The starting design was an antibody Fv with no reliable modelled position on its target, a Helicobacter protein containing a Mor transcription activator domain. Every structure and binding verdict here was a prediction from modelling, not a measurement.

Target sequence: MRGVLKEICESYKEGMSWEKICKKYGGVNIYVPKVIPSVREQILEEYNGYNKVFLAHKYNLSVRSVEKIVREWNRNSLS

Starting Fv: VH: QVQLVQSGAEVKKPGSSVKVSCKASGYTFSRFAHNWVRQAPGQGLEWMGRVILYFDRLDYAEKFKKRVTITADKSTSTAYMELSSLRSEDTAVYYCARSQGPLNPFDYWGQGTLVTVSS VL: EIVLTQSPDFQSVTPKEKVTITCSANSAVDLIYWYQQKPDQSPKLWVHGNTNLASGVPSRFSGSGSGTDFTLTINSLEAEDAATYYCHHIDLYSATFGGGTKVEIK

Predicted starting complex, target first:
């Protein structure tokens, strides 16, 4: 999904006409993010309590780094 | 201590709208997701949607997406759920519940708000 | 969309007997959660991550399962365990509950 938006933008920059863009990509629903999330925010969004190792692999971080992100989140979320 | 306090019971006519509030205390409101779940009398739990302030995100169950609006006010630490075009089958107890992020369980629940839709 | 089917809908069980509640998903899921709800009360998180008892939950409760089939077990039913139990699955953009299993003391 992220790749389709980028592909459209790059095609337009390279001079593809609006008509050609509509013929190639028309009728496709795409997600347009407001902001590209930081790796920290992506990890927190996907964290389920049991997937620190999976997230470390996915984002090319140590498990210790993921644990630190989650620990800091838990601490800052308590009043 | 963590607490979610909901607005009081309401009696509504079919076709009207209801807005239920959920005031949070004892935690950093903007760092948690706030879910809405309803339960018709004698029936099971039904997830309606959530607001996730940290990620500036709203998720709605497909069943309710055209009639439900979920909002939050950071300054008052209050989440809201508004259900429009009420029908008799919308008679239920409406709960708010928090979760840390979108994939976390609902660890604290409000006391529930009975909404009765009758002619 | 994940659909959770609980079985049985209702069971009436003699005290001290074993209670088994099942939750079946229409496709594989990594995690489910269990909630206990007593009459006129809000649900309480009871088991998280398939097997982990929430704080204060008696050791007579256990959760098990993986893939599509998950179980909540009460190995020796006590009077205070009479309640409705719900399984719960959470996706990145949605959540769903099972239909519930009501447990009564016979």
């Amino acid at each position: 999904m992220r790749g389709v938006l980028k592909e459209i933008c790059e095609s337009y920059k390279e001079g593809m006409s609006w008509e050609k863009i509509c013929k190639k990509y028309g009728g496709v629903n795409i997600y347009v993010p407001k902001v590209i999330p930081s790796v920290r925010e992506q990890i927190l969004e996907e964290y389920n309590g049991y997937n620190k190792v999976f997230l470390a692999h996915k984002y090319n971080l140590s498990v210790r780094s993921v644990e630190k992100i989650v620990r800091e989140w838990n601490r800052n979320s308590l009043s | 201590q963590v607490q979610l306090v909901q607005s009081g019971a309401e009696v509504k006519k079919p076709g009207s709208s209801v807005k239920v509030s959920c005031k949070a205390s004892g935690y950093t409101f903007s760092r948690f997701a706030h879910n809405w779940v309803r339960q018709a009398p004698g029936q099971g739990l039904e997830w309606m949607g959530r607001v996730i302030l940290y990620f500036d995100r709203l998720d709605y169950a497909e069943k309710f997406k055209k009639r439900v609006t979920i909002t939050a006010d950071k300054s008052t630490s209050t989440a809201y759920m508004e259900l429009s075009s009420l029908r008799s089958e919308d008679t239920a107890v409406y709960y708010c519940a928090r979760s840390q992020g979108p994939l976390n369980p609902f660890d604290y629940w409000g006391q529930g708000t009975l909404v009765t839709v009758s002619s | 969309e994940i659909v959770l089917t609980q079985s049985p809908d209702f069971q009436s069980v003699t005290p001290k007997e074993k209670v088994t509640i099942t939750c079946s998903a229409n496709s594989a899921v990594d995690l489910i959660y269990w909630y206990q709800q007593k009459p006129d009360q809000s649900p309480k998180l009871w088991v998280h991550g398939n097997t982990n008892l929430a704080s204060g939950v008696p050791s007579r409760f256990s959760g098990s399962g993986s893939g599509t089939d998950f179980t909540l077990t009460i190995n020796s039913l006590e009077a205070e365990d009479a309640a409705t139990y719900y399984c719960h699955h959470i996706d990145l953009y949605s959540a769903t509950f099972g239909g519930g299993t009501k447990v009564e003391i016979k």

Binder residues carry H: (heavy chain) or L: (light chain), and unprefixed residues belong to the target. Numbering is sequential along each chain. Each variant was built on, and compared with, the baseline, the best design up to that point.

## Variant 1: CDR-H2

With H:F55Y+H:R57L, the predicted interface was worse than the baseline's. The pair added a hydroxyl to one ring and removed a positive charge. Neither design settled convincingly on the target, so contacts could not explain the difference, and the starting design stayed.

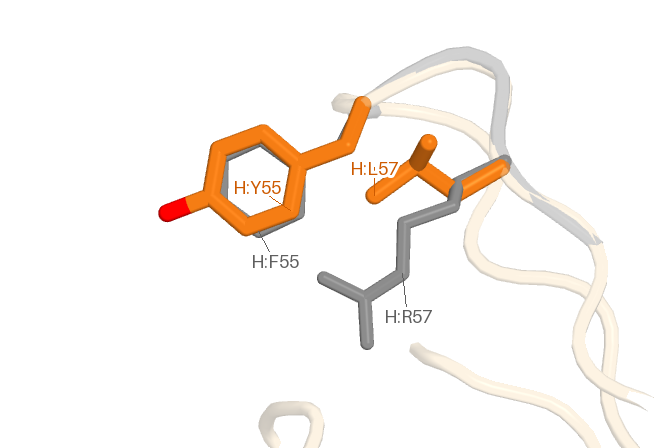
H:F55Y+H:R57L, with the old binder overlaid on the new pose, old side chains gray and new ones orange; target residues, blue in close-ups, are too distant to appear. The close-ups each come from a single predicted structure, whose polar contacts are dashed; only those that persist from model to model count as bonds in the text.

## Variant 2: CDR-H1 and CDR-H3

H:T28V+H:G101L was predicted to favor binding, and a credible pose appeared. H:Val28 lay against Ser77, Leu78 and Ser79, with a backbone-to-backbone hydrogen bond to Ser77. H:Leu101 met Leu44, Tyr47 and Trp73, a hydrophobic patch that glycine had no side chain to cover. Either substitution could have anchored the pose, and both entered the baseline.

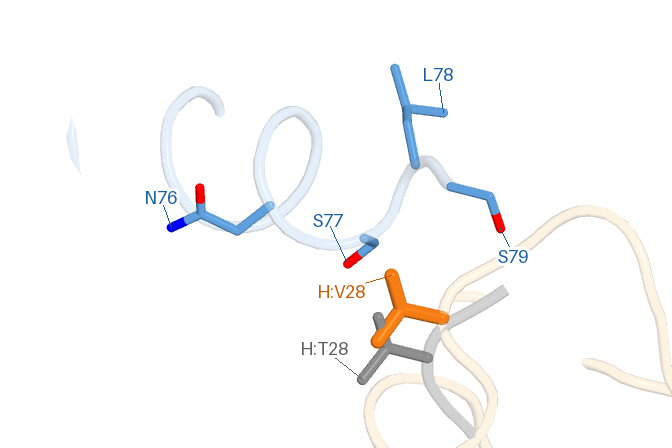
H:T28V beside Asn76, Ser77, Leu78 and Ser79.

## Variant 3: Two amides in CDR-H3

The H:Q100L+H:N104L variant showed far better predicted binding. H:Gln100 had hydrogen-bonded to Ser77, and H:Asn104 to the Tyr47 backbone. Now H:Leu100 rested on Trp73 and Asn74, its backbone hydrogen-bonding to Trp73, while H:Leu104 covered Tyr47 and Asn48. Burying nonpolar surface around the aromatic rings plausibly outweighed the lost bonds. Both leucines were carried forward.

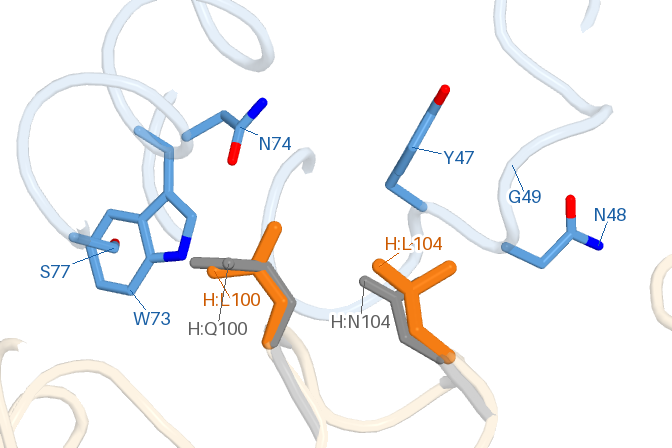
H:Q100L+H:N104L near Tyr47, Asn48, Trp73, Asn74 and Ser77, with the old binder overlaid.

## Variant 4: CDR-H2 and CDR-L2

With H:I52F+L:N50T, the modelled complex seemed more tightly bound. H:Ile52 had made no lasting contact, whereas the larger H:Phe52 reached Trp73. L:Thr50, like the asparagine before it, had no stable partner. Elsewhere, H:Arg31 gained a hydrogen bond to Ser77, H:Tyr54 met Glu41, and L:Asn52 met Tyr50. The new aromatic contact was an appealing explanation, though it was not isolated. This variant became the baseline.

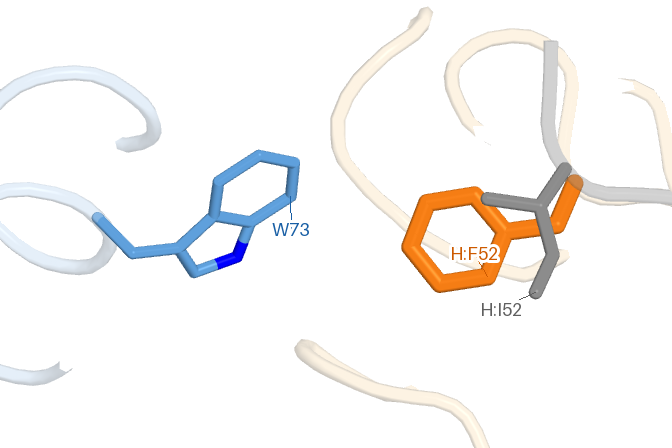
H:I52F beside Trp73.

## Variant 5: Aromatics in CDR-H2 and CDR-H3

The prediction for H:Y54F+H:L100Y was much poorer binding. Without the hydroxyl, H:Phe54 kept Trp73 but lost Glu41. H:Tyr100 added Ser77 and hydrogen bonds to Asn74, but lacked the backbone bond to Trp73. H:Val28 also lost its bond to Ser77, and H:Leu104 left Tyr47. Local gains apparently came at the cost of the wider fit, and neither substitution was kept.

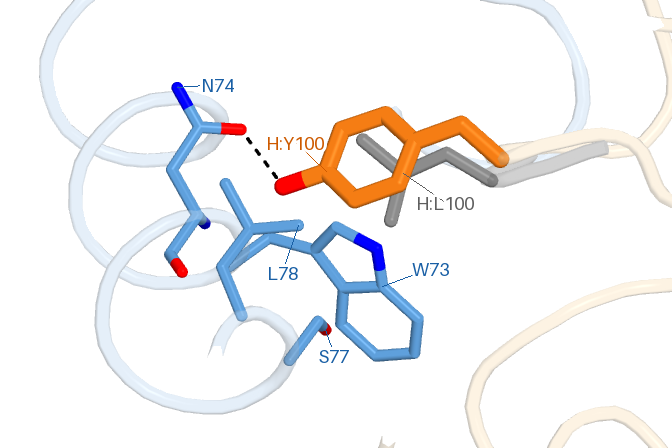
H:L100Y near Trp73, Asn74, Ser77 and Leu78, with the old binder overlaid.

## Variant 6: CDR-H1 and CDR-H3

With H:F32G+H:L100Q, predicted affinity was about unchanged. Glycine gave up H:Phe32's contact with Ser77. H:Gln100 kept the backbone bond to Trp73 and exchanged packing for a hydrogen bond to Asn74. The H:Arg31 bond to Ser77 and the H:Leu101 contact with Tyr47 also disappeared. Leucine thus seemed dispensable at H:100 in this setting, but the baseline stood.

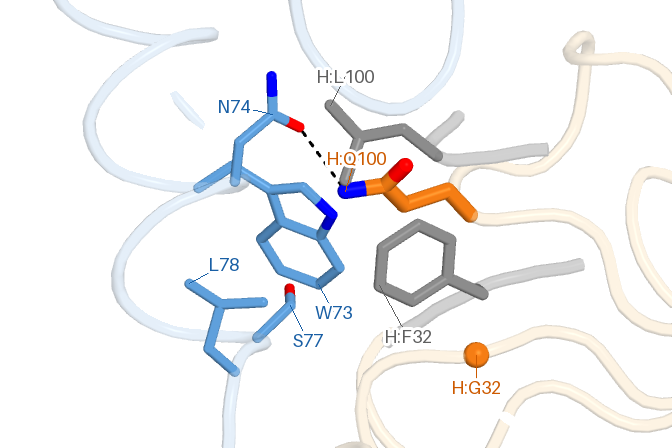
H:L100Q+H:F32G near Trp73, Asn74, Ser77 and Leu78.

## Variant 7: Rings in CDR-H2 and CDR-H3

The modelled interface for H:Y54P+H:L101F was far worse than the baseline's. H:Pro54 retained Trp73 but not Glu41. H:Phe101 added Val70 to the leucine's partners, yet H:Phe52 shifted from Trp73 to Glu45, H:Phe55 left Trp73, and H:Val28 lost its backbone bond. Proline may have distorted CDR-H2, or the larger ring may have displaced its neighbors. The pair was discarded.

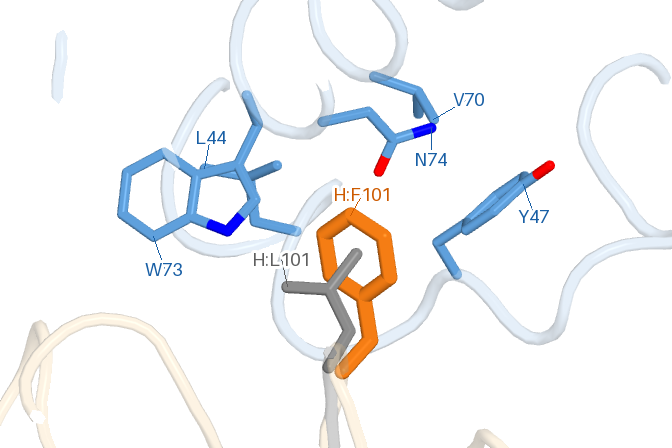
H:L101F among Leu44, Tyr47, Val70, Trp73 and Asn74.

## Variant 8: CDR-H3 and CDR-L3

H:L104V+L:L92D was computed to be unfavorable for binding. The shorter H:Val104 held Asn48 but lost Tyr47. L:Leu92 had grazed Glu45, whereas L:Asp92 made no persistent contact and brought negative charge toward an acidic surface. Either change could have hurt, despite a new hydrogen bond from L:Tyr33 to the Asn48 backbone. Both were dropped.

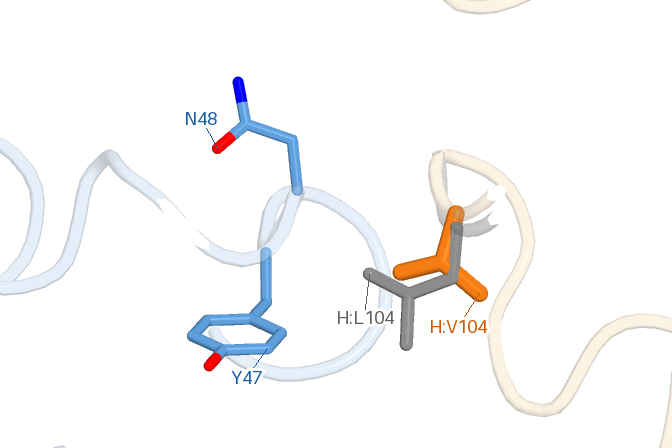
H:L104V near Tyr47 and Asn48, with the old binder overlaid.

## Variant 9: CDR-H3 and CDR-L2

The H:L100I+L:N52M variant showed essentially unchanged predicted binding. H:Ile100 preserved the leucine's interactions and added Ser77, although H:Leu101 lost Tyr47. L:Met52 still lay against Tyr50, without the asparagine's hydrogen bond. Both sites appeared to accept these nonpolar replacements, and the baseline remained.

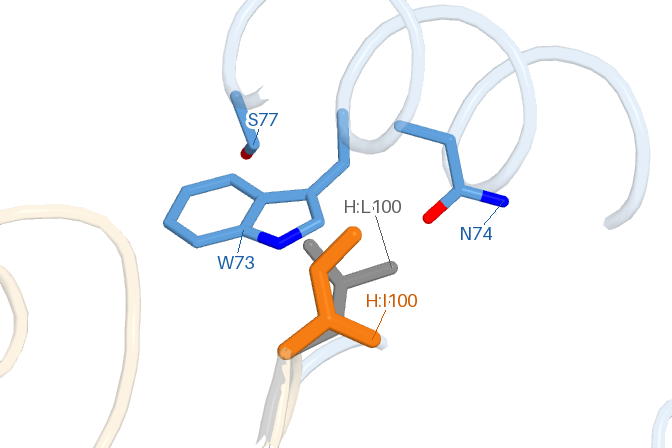
H:L100I near Trp73, Asn74 and Ser77, with the old binder overlaid.

## Variant 10: CDR-H2 and CDR-H3

With H:F55K+H:L104G, the modelled complex seemed much more loosely bound. H:Phe55 had spanned Glu41, Leu44, Glu45 and Trp73. Lysine formed salt bridges with both glutamates but abandoned the two hydrophobic residues, while H:Gly104 gave up Tyr47 and Asn48. H:Val28 also left Ser77, and H:Tyr54 left Glu41. Charge pairing apparently could not repay so much lost packing, and the variant was set aside.

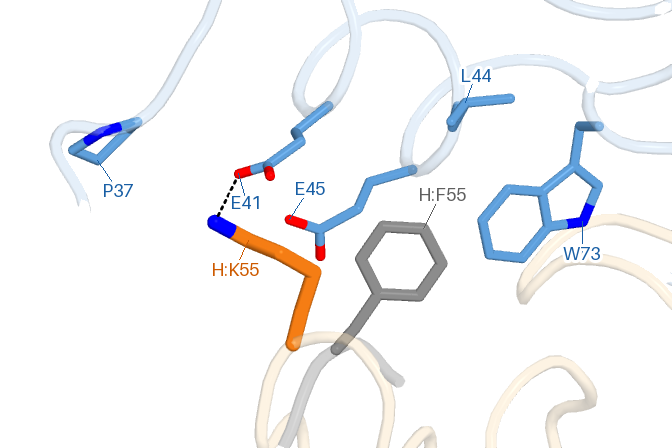
H:F55K near Glu41, Leu44, Glu45 and Trp73.

## Variant 11: CDR-H1

For H:Y27Q+H:R31T, the prediction was poorer binding. H:Tyr27 had only brushed Ser77 and Leu78, and glutamine brushed just Ser77. H:Thr31 removed arginine's positive charge near Arg40 and still touched Trp73 and Ser77, but lost Asn76 and the Ser77 hydrogen bond. H:Val28 and H:Phe32 also left Ser77. Loosening this loop probably cost more than relieving the repulsion gained, so the baseline held.

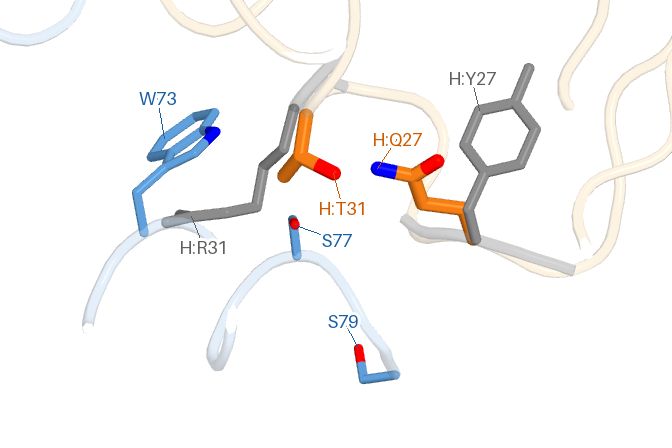
H:R31T+H:Y27Q near Trp73, Ser77 and Ser79, with the old binder overlaid.

## Variant 12: CDR-L2 and CDR-L3

Once L:N52L+L:L92R was in the sequence, expected affinity stayed about level. L:Leu52 kept the packing on Tyr50 without the hydrogen bond. L:Arg92 replaced a glancing contact with salt bridges to Glu45 and Glu46. Such bridges compete with water, which may explain the lack of net benefit. Neither substitution was retained.

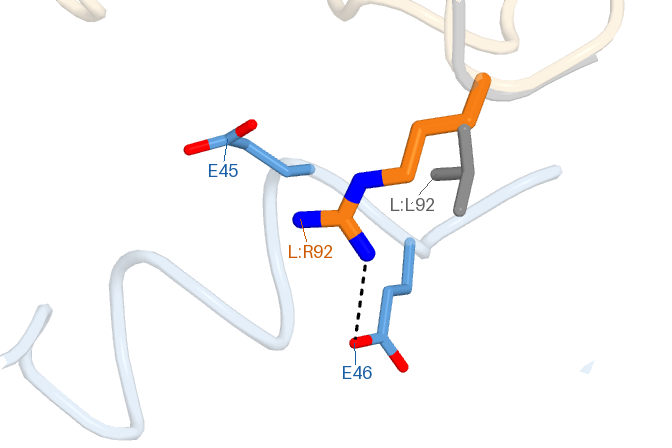
L:L92R beside Glu45 and Glu46.

## Variant 13: CDR-H2 and CDR-H3

H:Y54M+H:L103F gave a predicted interface far worse than the baseline's. H:Tyr54 had rested on Glu41 and Trp73, and H:Leu103 on Glu46 and Asn48. With a flexible chain replacing the first and a bulky ring the second, the binder could no longer be placed reliably. No contacts could therefore show which mattered, and both were rejected.

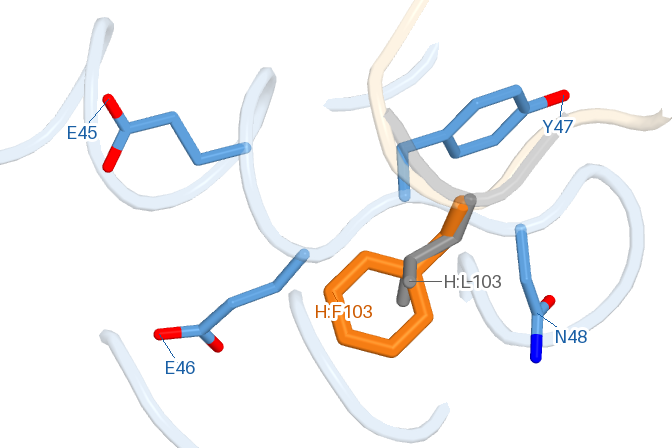
H:L103F with Glu45, Glu46, Tyr47 and Asn48.

## Variant 14: CDR-H3 and CDR-L3

H:P102L+L:L92G was predicted to be roughly neutral for binding. H:Leu102 lay against Glu45 as proline had, and L:Gly92 gave up only a marginal touch on that residue. Neither the proline ring nor the L:92 side chain appeared essential. The baseline was unchanged.

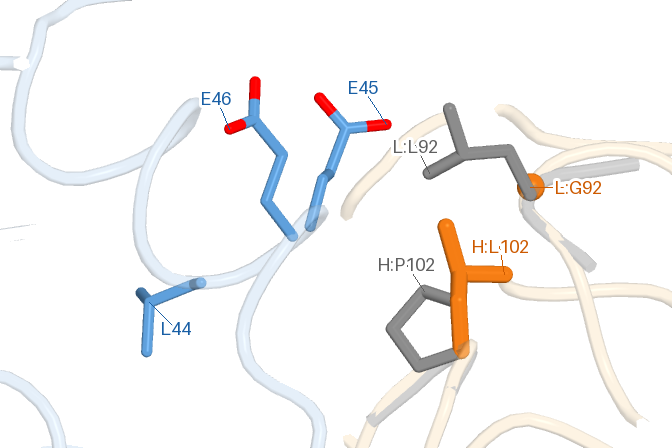
H:P102L+L:L92G near Leu44, Glu45 and Glu46.

## Variant 15: CDR-H1 and the light framework

The H:G26L+L:H48Y variant showed much the same predicted binding. H:Leu26 lost glycine's faint contact with Leu78. In the framework, L:Tyr48 merely skimmed Tyr50, to which histidine had hydrogen-bonded. Again, losing a bond to Tyr50 seemed to cost little, but the baseline stayed.

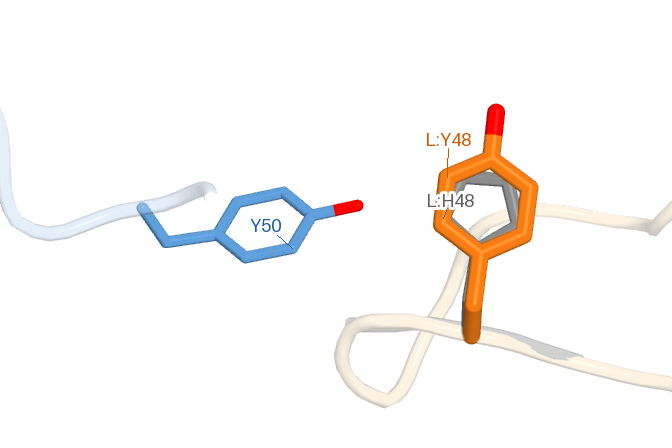
L:H48Y beside Tyr50, with the old binder overlaid.

## Variant 16: CDR-H1 and CDR-H2

With H:F32N+H:Y54T, the modelled complex seemed more loosely bound. H:Asn32 replaced packing on Ser77 with a hydrogen bond to its backbone, and H:Thr54 kept Trp73 but lost Glu41. H:Leu100 moved from Trp73 and Asn74 toward Leu78. Added bonds from the H:Arg31 backbone to Ser77 and from L:Tyr33 to the Asn48 backbone apparently did not compensate. The pair was not kept.

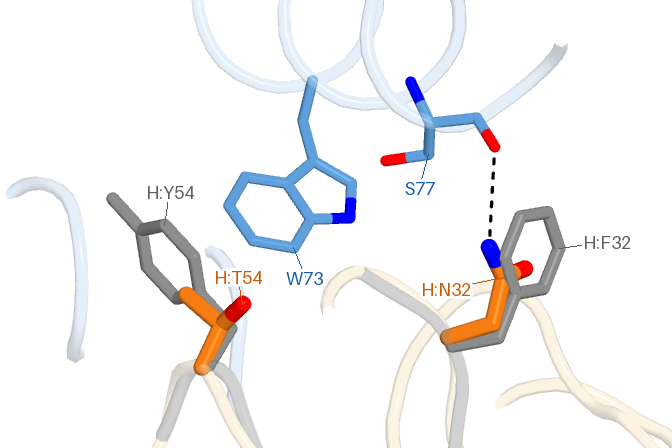
H:Y54T+H:F32N near Trp73 and Ser77, with the old binder overlaid.

## Variant 17: CDR-H2 and CDR-H3

The predicted result of H:Y54T+H:L103I was poorer binding. H:Ile103 added Tyr47 to the leucine's Glu46 and Asn48 contacts, and L:Leu92 settled onto Glu45, but H:Thr54 again missed Glu41. Every variant replacing H:Tyr54 had fared worse, suggesting that its long, polar-tipped ring mattered, although it was never changed alone. The baseline was retained.

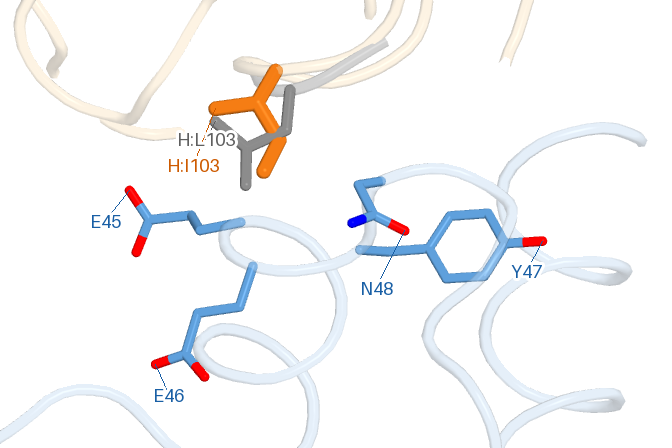
H:L103I near Glu45, Glu46, Tyr47 and Asn48, with the old binder overlaid.

## The best design and the target's preferences

The best design was variant 4, carrying H:T28V+H:I52F+H:Q100L+H:G101L+H:N104L+L:N50T. It had a confidently modelled interface and far better predicted binding than the start.

Final Fv: VH: QVQLVQSGAEVKKPGSSVKVSCKASGYVFSRFAHNWVRQAPGQGLEWMGRVFLYFDRLDYAEKFKKRVTITADKSTSTAYMELSSLRSEDTAVYYCARSLLPLLPFDYWGQGTLVTVSS VL: EIVLTQSPDFQSVTPKEKVTITCSANSAVDLIYWYQQKPDQSPKLWVHGTTNLASGVPSRFSGSGSGTDFTLTINSLEAEDAATYYCHHIDLYSATFGGGTKVEIK

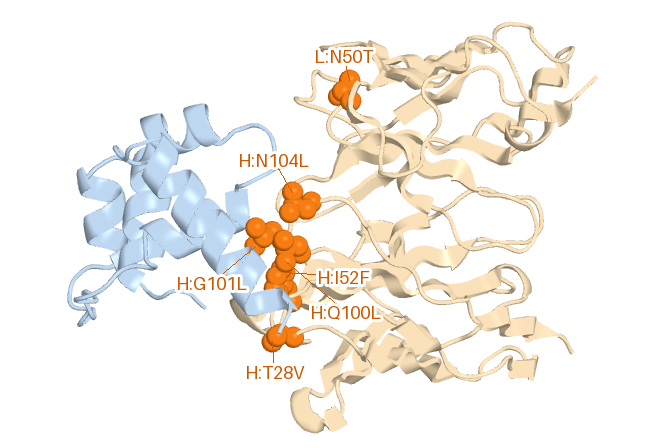
The final complex, with the target pale blue, the binder pale orange and the side chains that differ from the start as orange spheres.

The predictions favored heavy-chain cover of the hydrophobic patch formed by helical Leu44 and Trp73 and the loop residue Tyr47. Aromatic rings at H:52, H:54 and H:55 gathered around Trp73, with H:Tyr54 also reaching Glu41. Leucine suited H:101, which touched all three patch residues, and H:104, which spanned Tyr47 and Asn48. H:Leu103 covered Glu46 and Asn48. At the margins, H:Val28 and H:Arg31 held Ser77, and H:Arg57 formed a salt bridge with Glu45.

H:100 accepted leucine, isoleucine or glutamine, each retaining the backbone bond to Trp73. H:102, L:48 and L:52 also appeared tolerant, as did L:92 except possibly toward an acid.

Because substitutions came in pairs, the cautions remained inferences. The predictions argued against replacing H:Tyr54, shortening H:Arg31 or H:Leu104, putting bulky rings at H:100, H:101 or H:103, and trading the hydrophobic packing of H:Phe55 for salt bridges.